# Tuning a minibinder against a ribonuclease P protein

Target, the ribonuclease P protein component of Sodaliphilus pleomorphus: MENNRLYKREKLCSRTAIARTFDCGHSLMAYPLRAVYHMGPSRPEAPARFMITIPKKKIHTAVQRVALRRRTREAYRLNRQLLLPALEAAGRSLDVAFIYLAKDEVAPYAVIEEKMRDILTRIAQATHD

Starting binder, 63 residues: SEEEIKEYKDRLLDELEDEIDELEEEIEEGGSEELEEELDRAVRAYLKVRFLMGEDYEDLFEV

Co-folded model of the target and the binder:
Amino acid sequence: MENNRLYKREKLCSRTAIARTFDCGHSLMAYPLRAVYHMGPSRPEAPARFMITIPKKKIHTAVQRVALRRRTREAYRLNRQLLLPALEAAGRSLDVAFIYLAKDEVAPYAVIEEKMRDILTRIAQATHD
Amino acid sequence: SEEEIKEYKDRLLDELEDEIDELEEEIEEGGSEELEEELDRAVRAYLKVRFLMGEDYEDLFEV
């Protein structure tokens, strides 16, 4: 059984890293998710860092936003193995922001997981360069 | 003041979210590469305001 724990060091929270990701990163869409990501040099202690946001005008209640954030985080946690070996093989690291953009629609976990897997696979393919 | 920055930030976020909604509607009615680029810029602007403006952002996993 592999270790799927998310550690604090995997949290994208450095202002410099966040600014670089938003200014210079690439964008992927897999509705209802959009991802903005930036690849950098190898970072063995934290090969990937992530953040998640659900805009208030998309989902008005805090309860629903918390649920969607939890679903998105869980989908990432359980599926990041689609990405991490490719980062290691390429000697690269990743900073990624996931944004939920479905207005007034609370997507079920299965949908979020399907789209998370799509995003992670496409990012992994981009590391082959 | 901190309160003035927060109010300004909230207004900017509101405007950016409205812009994002409008662009998404236009793209659904008939998209183009130009509209997709506008949406991408609006989303990045939203992210910069949301997470980089001001001093009172909290846990990035809790937004």

The structures shown and the effect of each substitution are computed, not measured.

The site combines basic loops with exposed strands and a flanking helix. The binder's first helix presents acidic side chains to target Lys57, Lys58 and Lys103. Its second helix lies against target Phe22, Arg34, Met51 and Ile99, and its tail reaches target Lys11 and Arg69. All substitutions are in the binder, each mutant being built on the best design so far.

## p.Asp14Gln

Relative to the starting design, p.Asp14Gln makes a poorer predicted binder. Asp14 forms a salt bridge with target Lys57, which neutral glutamine cannot reproduce. That may explain the loss, although the mutant cannot be placed reliably on the target. Asp14 stays.

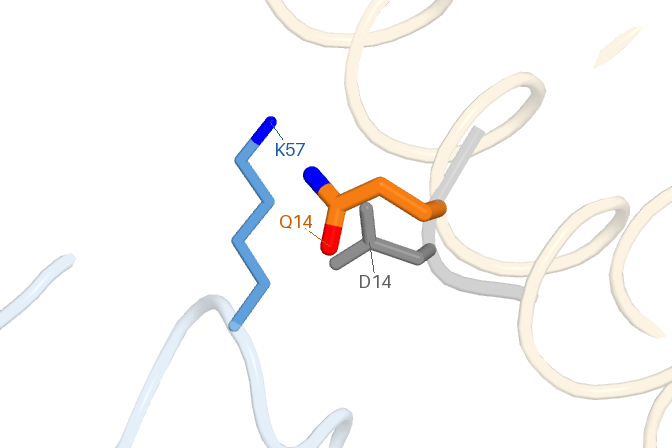
Close-up of p.Asp14Gln by target Lys57, with the old side chain gray, the new one orange and target residues blue. The close-ups each come from a single predicted structure, whose polar contacts are dashed; the text goes by what most predictions agree on, which may be fewer bonds.

## p.Leu39Phe and p.Leu47Met

Computed against the starting design, this pair is positive for binding. In the second helix, Leu39 touches target Arg34, while the broader Phe39 also reaches target Met29 and Leu101. Flexible Met47 keeps the leucine's contacts with target Phe22 and Ile99 and adds Thr53. Fuller coverage of the strands probably helps, but the credit is shared. Both substitutions are carried forward.

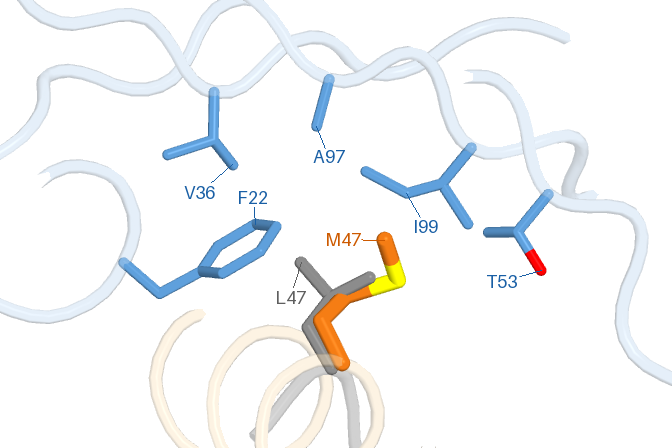
Close-up of p.Leu47Met with target Phe22, Val36, Thr53, Ala97 and Ile99.

## p.Glu17Arg, p.Asp18Glu and p.Asp21Asn

Judged against the best design so far, this mutant's predicted hold is far looser. Glu17 hydrogen-bonds to the target backbone at Lys57, Asp18 pairs with that lysine's charge, and Asp21 pairs with target Lys58 and Lys103. No dependable pose emerges, but reversing one charge and removing another plausibly suits this basic patch badly. None is kept.

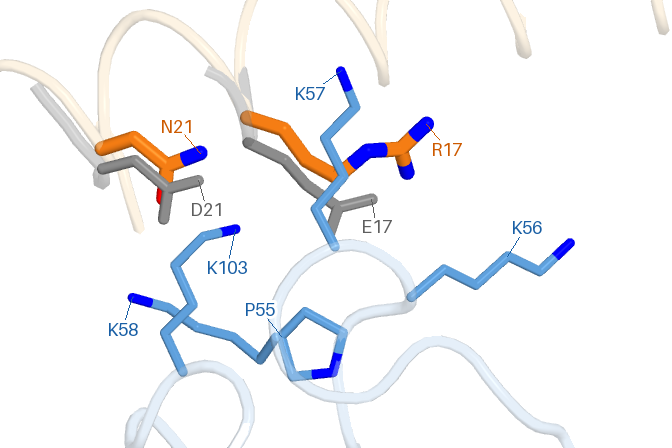
Close-up of p.Glu17Arg and p.Asp21Asn, overlaid on the earlier pose, with target Lys57, Lys58 and Lys103.

## p.Glu24Asp, p.Arg44Tyr and p.Phe61Met

With these substitutions, the modelled complex is much weaker and its arrangement uncertain. Shortening Glu24 could strain its salt bridge to target Lys58. Tyrosine is unlikely to copy Arg44's hydrogen bonds to target Ser27 and the backbone of Phe22 and Gly25. Phe61 also gives up its ring beside target Lys11. The effects cannot be separated, and all are discarded.

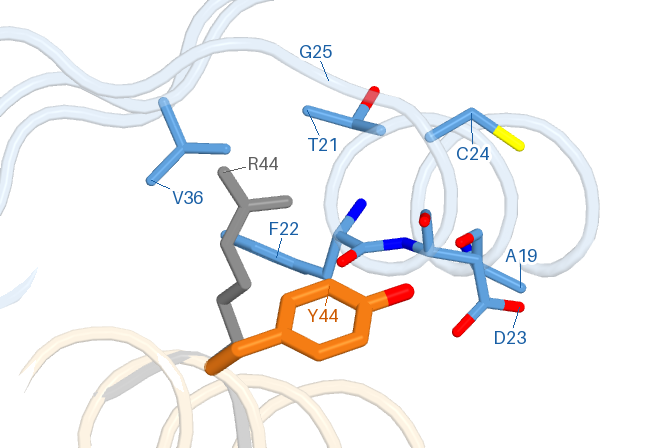
Close-up of p.Arg44Tyr, overlaid on the earlier pose, with target Phe22, Gly25 and Val36.

## p.Leu60Asp

Predicted binding with p.Leu60Asp improves. In the tail, Leu60 rests against target Met51, whereas Asp60 makes a backbone hydrogen bond with target Arg69. An acid probably suits this arginine-rich surface, even though binder Glu58 loses its salt bridge to target Arg65. Asp60 is carried forward.

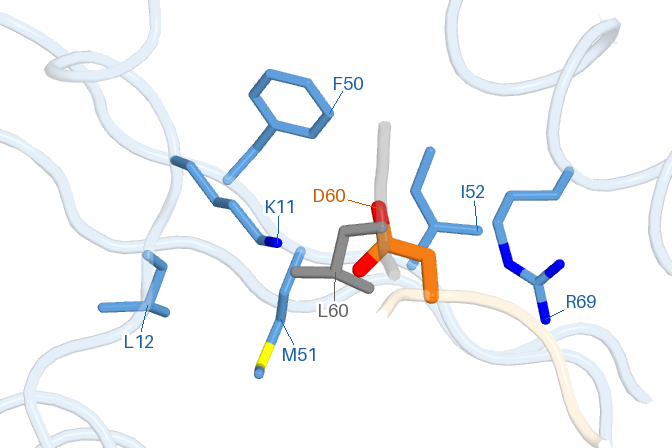
Close-up of p.Leu60Asp with target Lys11, Met51 and Arg69.

## p.Glu62Asp

Relative to the best design so far, p.Glu62Asp makes an equivalent predicted binder. Glu62 only grazes target Arg69, and Asp62 only grazes target Arg73. With the charge preserved and so little contact, length seems unimportant. Glu62 stays.

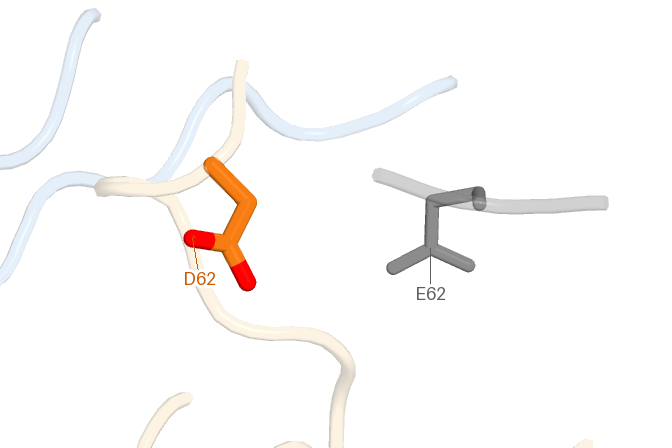
Close-up of p.Glu62Asp, with the old binder overlaid on the new pose and no target residue near enough to draw.

## p.Glu24Phe and p.Phe39Leu

The computed outcome for this pair is negative for binding. Phe24 trades the salt bridge with target Lys58 for contact with target Tyr31. Leu39 loses target Leu101 and merely brushes Met29 and Arg34. Either the missing charge or the smaller nonpolar surface could be responsible. Neither substitution is kept.

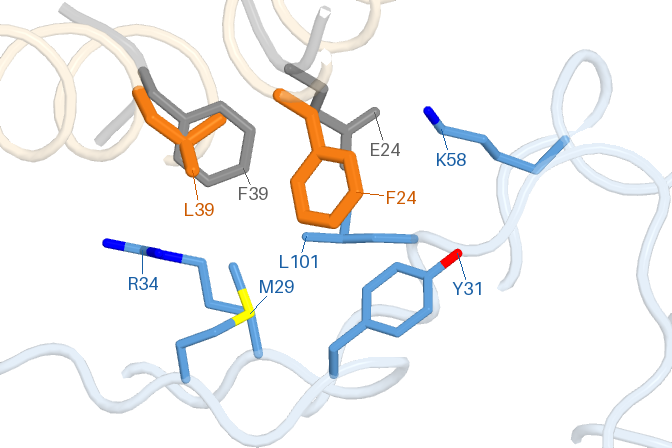
Close-up of p.Glu24Phe and p.Phe39Leu with target Met29, Tyr31, Arg34, Lys58 and Leu101.

## p.Asp14Val, p.Leu52Ile and p.Asp60Lys

This mutant's predicted hold is far looser than that of the best design so far, and its position is unresolved. Val14 cannot form a salt bridge with target Lys57, and Lys60 puts positive charge near target Arg69. Isoleucine branches closer to the backbone than Leu52 and may fit less well against target Arg15, Ile18 and Ala19. Any could contribute, and all are dropped.

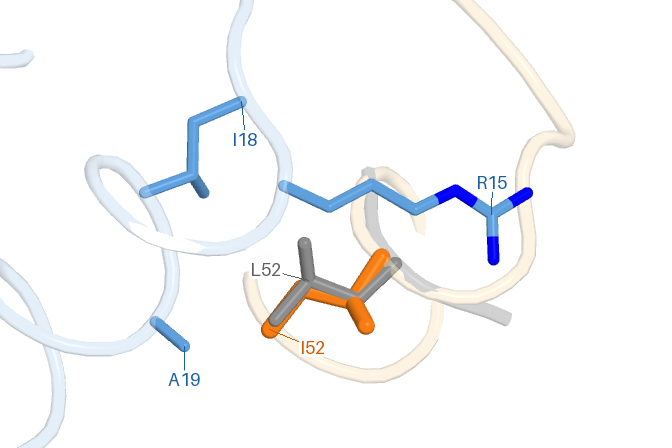
Close-up of p.Leu52Ile with target Arg15, Ile18 and Ala19.

## p.Glu17Val, p.Asp21Glu and p.Glu26Leu

When these substitutions are introduced, the modelled complex is tighter. Val17 gives up hydrogen bonds to the target backbone at Lys56 and Lys57 but nestles against Lys57 and Lys58. The longer Glu21 keeps the salt bridges to target Lys58 and Lys103 and also lies along those residues. Position 26 has no lasting contact before or after.

Lysine has a hydrocarbon stem as well as a charged tip, and covering the stems may be what helps. Elsewhere, binder Met47 gains target Val36 and Ala97, while binder Asp14 loses its salt bridge. All three are carried forward, with no individual credit.

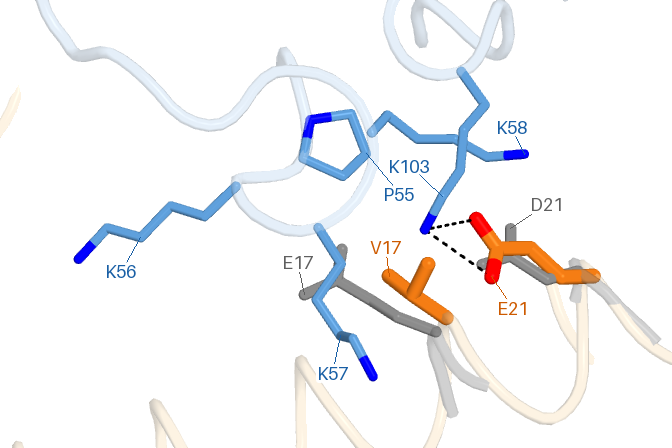
Close-up of p.Glu17Val and p.Asp21Glu with target Lys56, Lys57, Lys58 and Lys103.

## p.Val17Gln, p.Val43Tyr and p.Met47Val

Predicted binding with this set worsens sharply, leaving no trustworthy pose. Gln17 makes the contact with the target lysines more polar. Tyrosine may crowd the space Val43 occupies against target Arg34 and Ile99, while Val47 may be too short to span target Phe22, Val36, Ala97 and Ile99. None is kept.

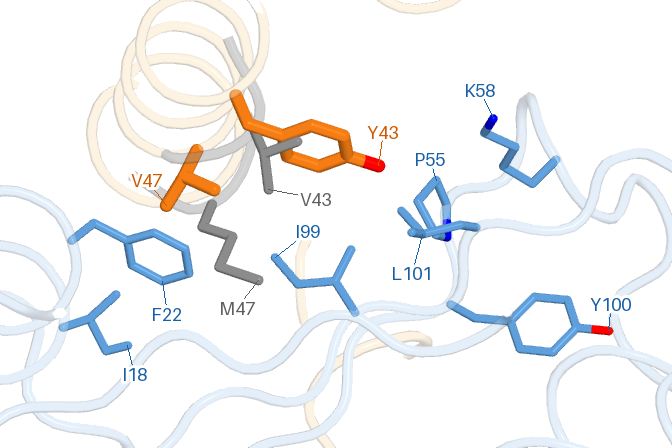
Close-up of p.Val43Tyr and p.Met47Val with target Phe22, Pro55, Ile99 and Leu101.

## p.Met47Asp and p.Glu62Gln

Relative to the best design so far, this pair makes a much poorer predicted binder, with no reliable placement. Glu62 only skims target Arg70 and Arg73, whereas Met47 sits in a hydrophobic patch. Burying a charge there is the likelier problem, though it is not tested alone. Both are discarded.

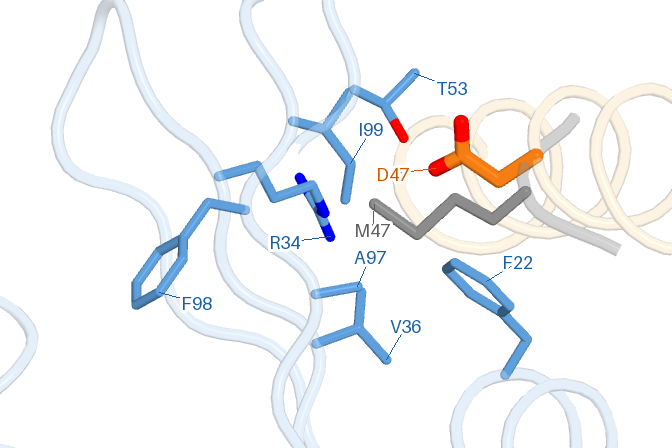
Close-up of p.Met47Asp with target Phe22, Val36, Ala97 and Ile99.

## p.Arg44Leu and p.Glu62Asn

The computed outcome here is strongly negative for binding. Leu44 touches target Phe22 and Val36 but cannot donate the arginine's side-chain hydrogen bonds to target Phe22, Gly25 and Ser27. Asn62 loses an already faint contact. The lost hydrogen bonds are the more plausible cause, although position 62 also loses its charge. Neither is kept.

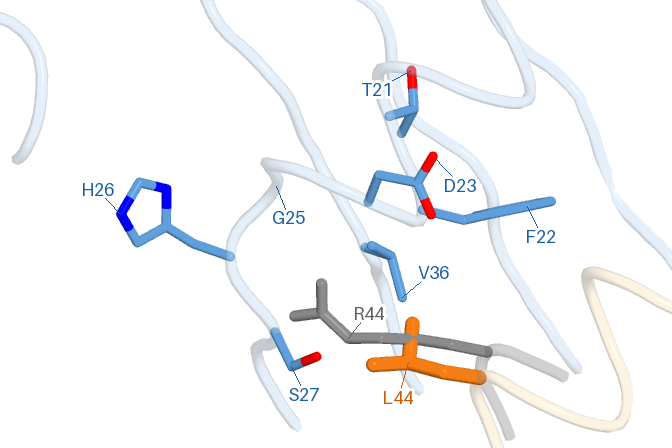
Close-up of p.Arg44Leu with target Phe22, Gly25, Ser27 and Val36.

## p.Asp56Pro

Judged against the best design so far, the p.Asp56Pro mutant's predicted hold is looser. Neither residue at this loop position keeps contact with the target, so direct contacts offer no explanation. Proline restricts the backbone and may shift the neighboring helix: binder Arg44 and Met47 both lose target Val36. Asp56 stays.

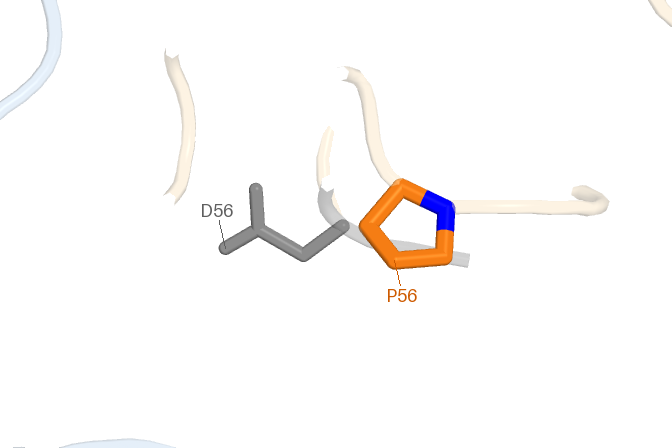
Close-up of p.Asp56Pro, with no target residue near enough to draw.

## p.Phe61Thr

When p.Phe61Thr is introduced, the modelled complex is about as tight as before. Phe61 lies against target Leu6, Tyr7, Glu10, Lys11 and Phe50, while Thr61 makes no persistent contact. New contacts from binder Val17 to target Pro55 and binder Tyr46 to target Thr53 may compensate, or the ring may simply contribute little. Phe61 stays.

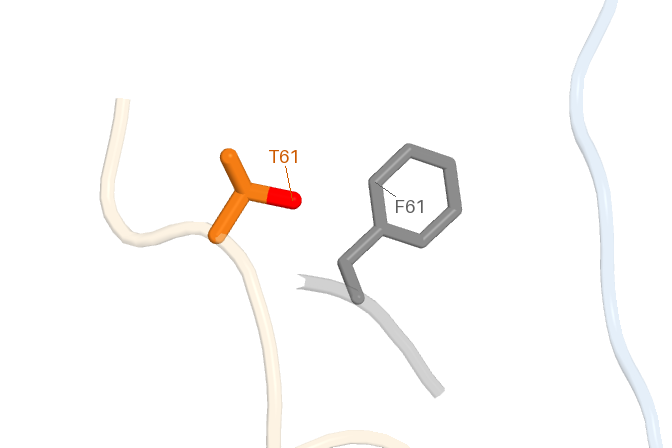
Close-up of p.Phe61Thr, with the old binder overlaid on the new pose and no target residue near enough to draw.

## p.Glu24Met

Predicted binding with p.Glu24Met worsens. Methionine reaches target Tyr31 and Leu101 but forfeits the salt bridge to target Lys58. This single substitution suggests that nonpolar contact does not repay the lost charge pair, in keeping with the Phe24 mutant. Glu24 stays.

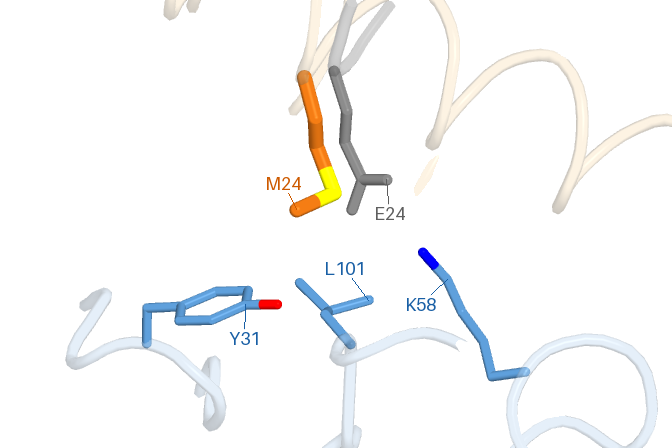
Close-up of p.Glu24Met with target Tyr31, Lys58 and Leu101.

## p.Glu24Met and p.Glu62Asp

Relative to the best design so far, this pair makes a poorer predicted binder. Met24 again exchanges target Lys58 for Tyr31 and Leu101, while Asp62 just grazes target Arg73. The separate mutants point to Met24 as the cause. Neither is kept.

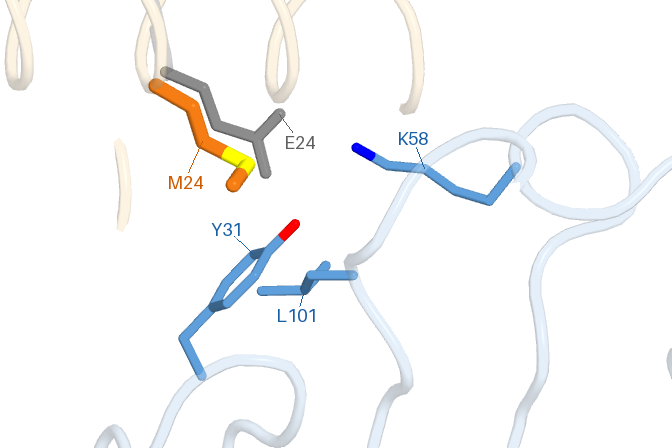
Close-up of p.Glu24Met in the double mutant, with target Tyr31, Lys58 and Leu101.

## The resulting design

The best design overall carries p.Glu17Val, p.Asp21Glu, p.Glu26Leu, p.Leu39Phe, p.Leu47Met and p.Leu60Asp. It is predicted to bind far better than the start, with a confidently modelled interface.

Final sequence: SEEEIKEYKDRLLDELVDEIEELEELIEEGGSEELEEEFDRAVRAYMKVRFLMGEDYEDDFEV

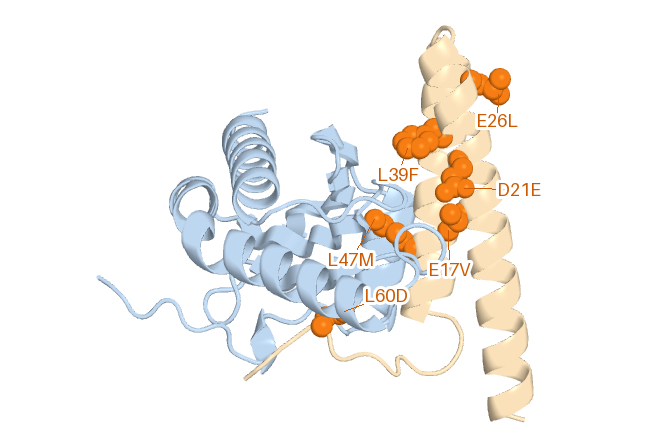
The whole final complex, with the target pale blue, the binder pale orange and side chains that differ from the start as orange spheres.

## What this target wants

Along the first helix, the predictions favor acids facing the target's lysines. The single substitutions support Asp14 and Glu24, while Asp18 and Glu21 supply further salt bridges. Nonpolar Val17 fits among them, though it is never tested alone.

On the second helix, they favor hydrophobic side chains over the target's strands and adjoining helix: broad Phe39, small Val43 and flexible Met47, alongside Phe51 and Leu52. Arg44 appears valuable as a hydrogen-bond donor. Much of this evidence comes from combined substitutions.

In the tail, they favor aspartate at 60, near target Arg69, and tolerate threonine at 61 or aspartate at 62. They argue against proline at 56, nonpolar residues at 24 and, less certainly, a short or charged side chain at 47 or positive charge at 17 and 60.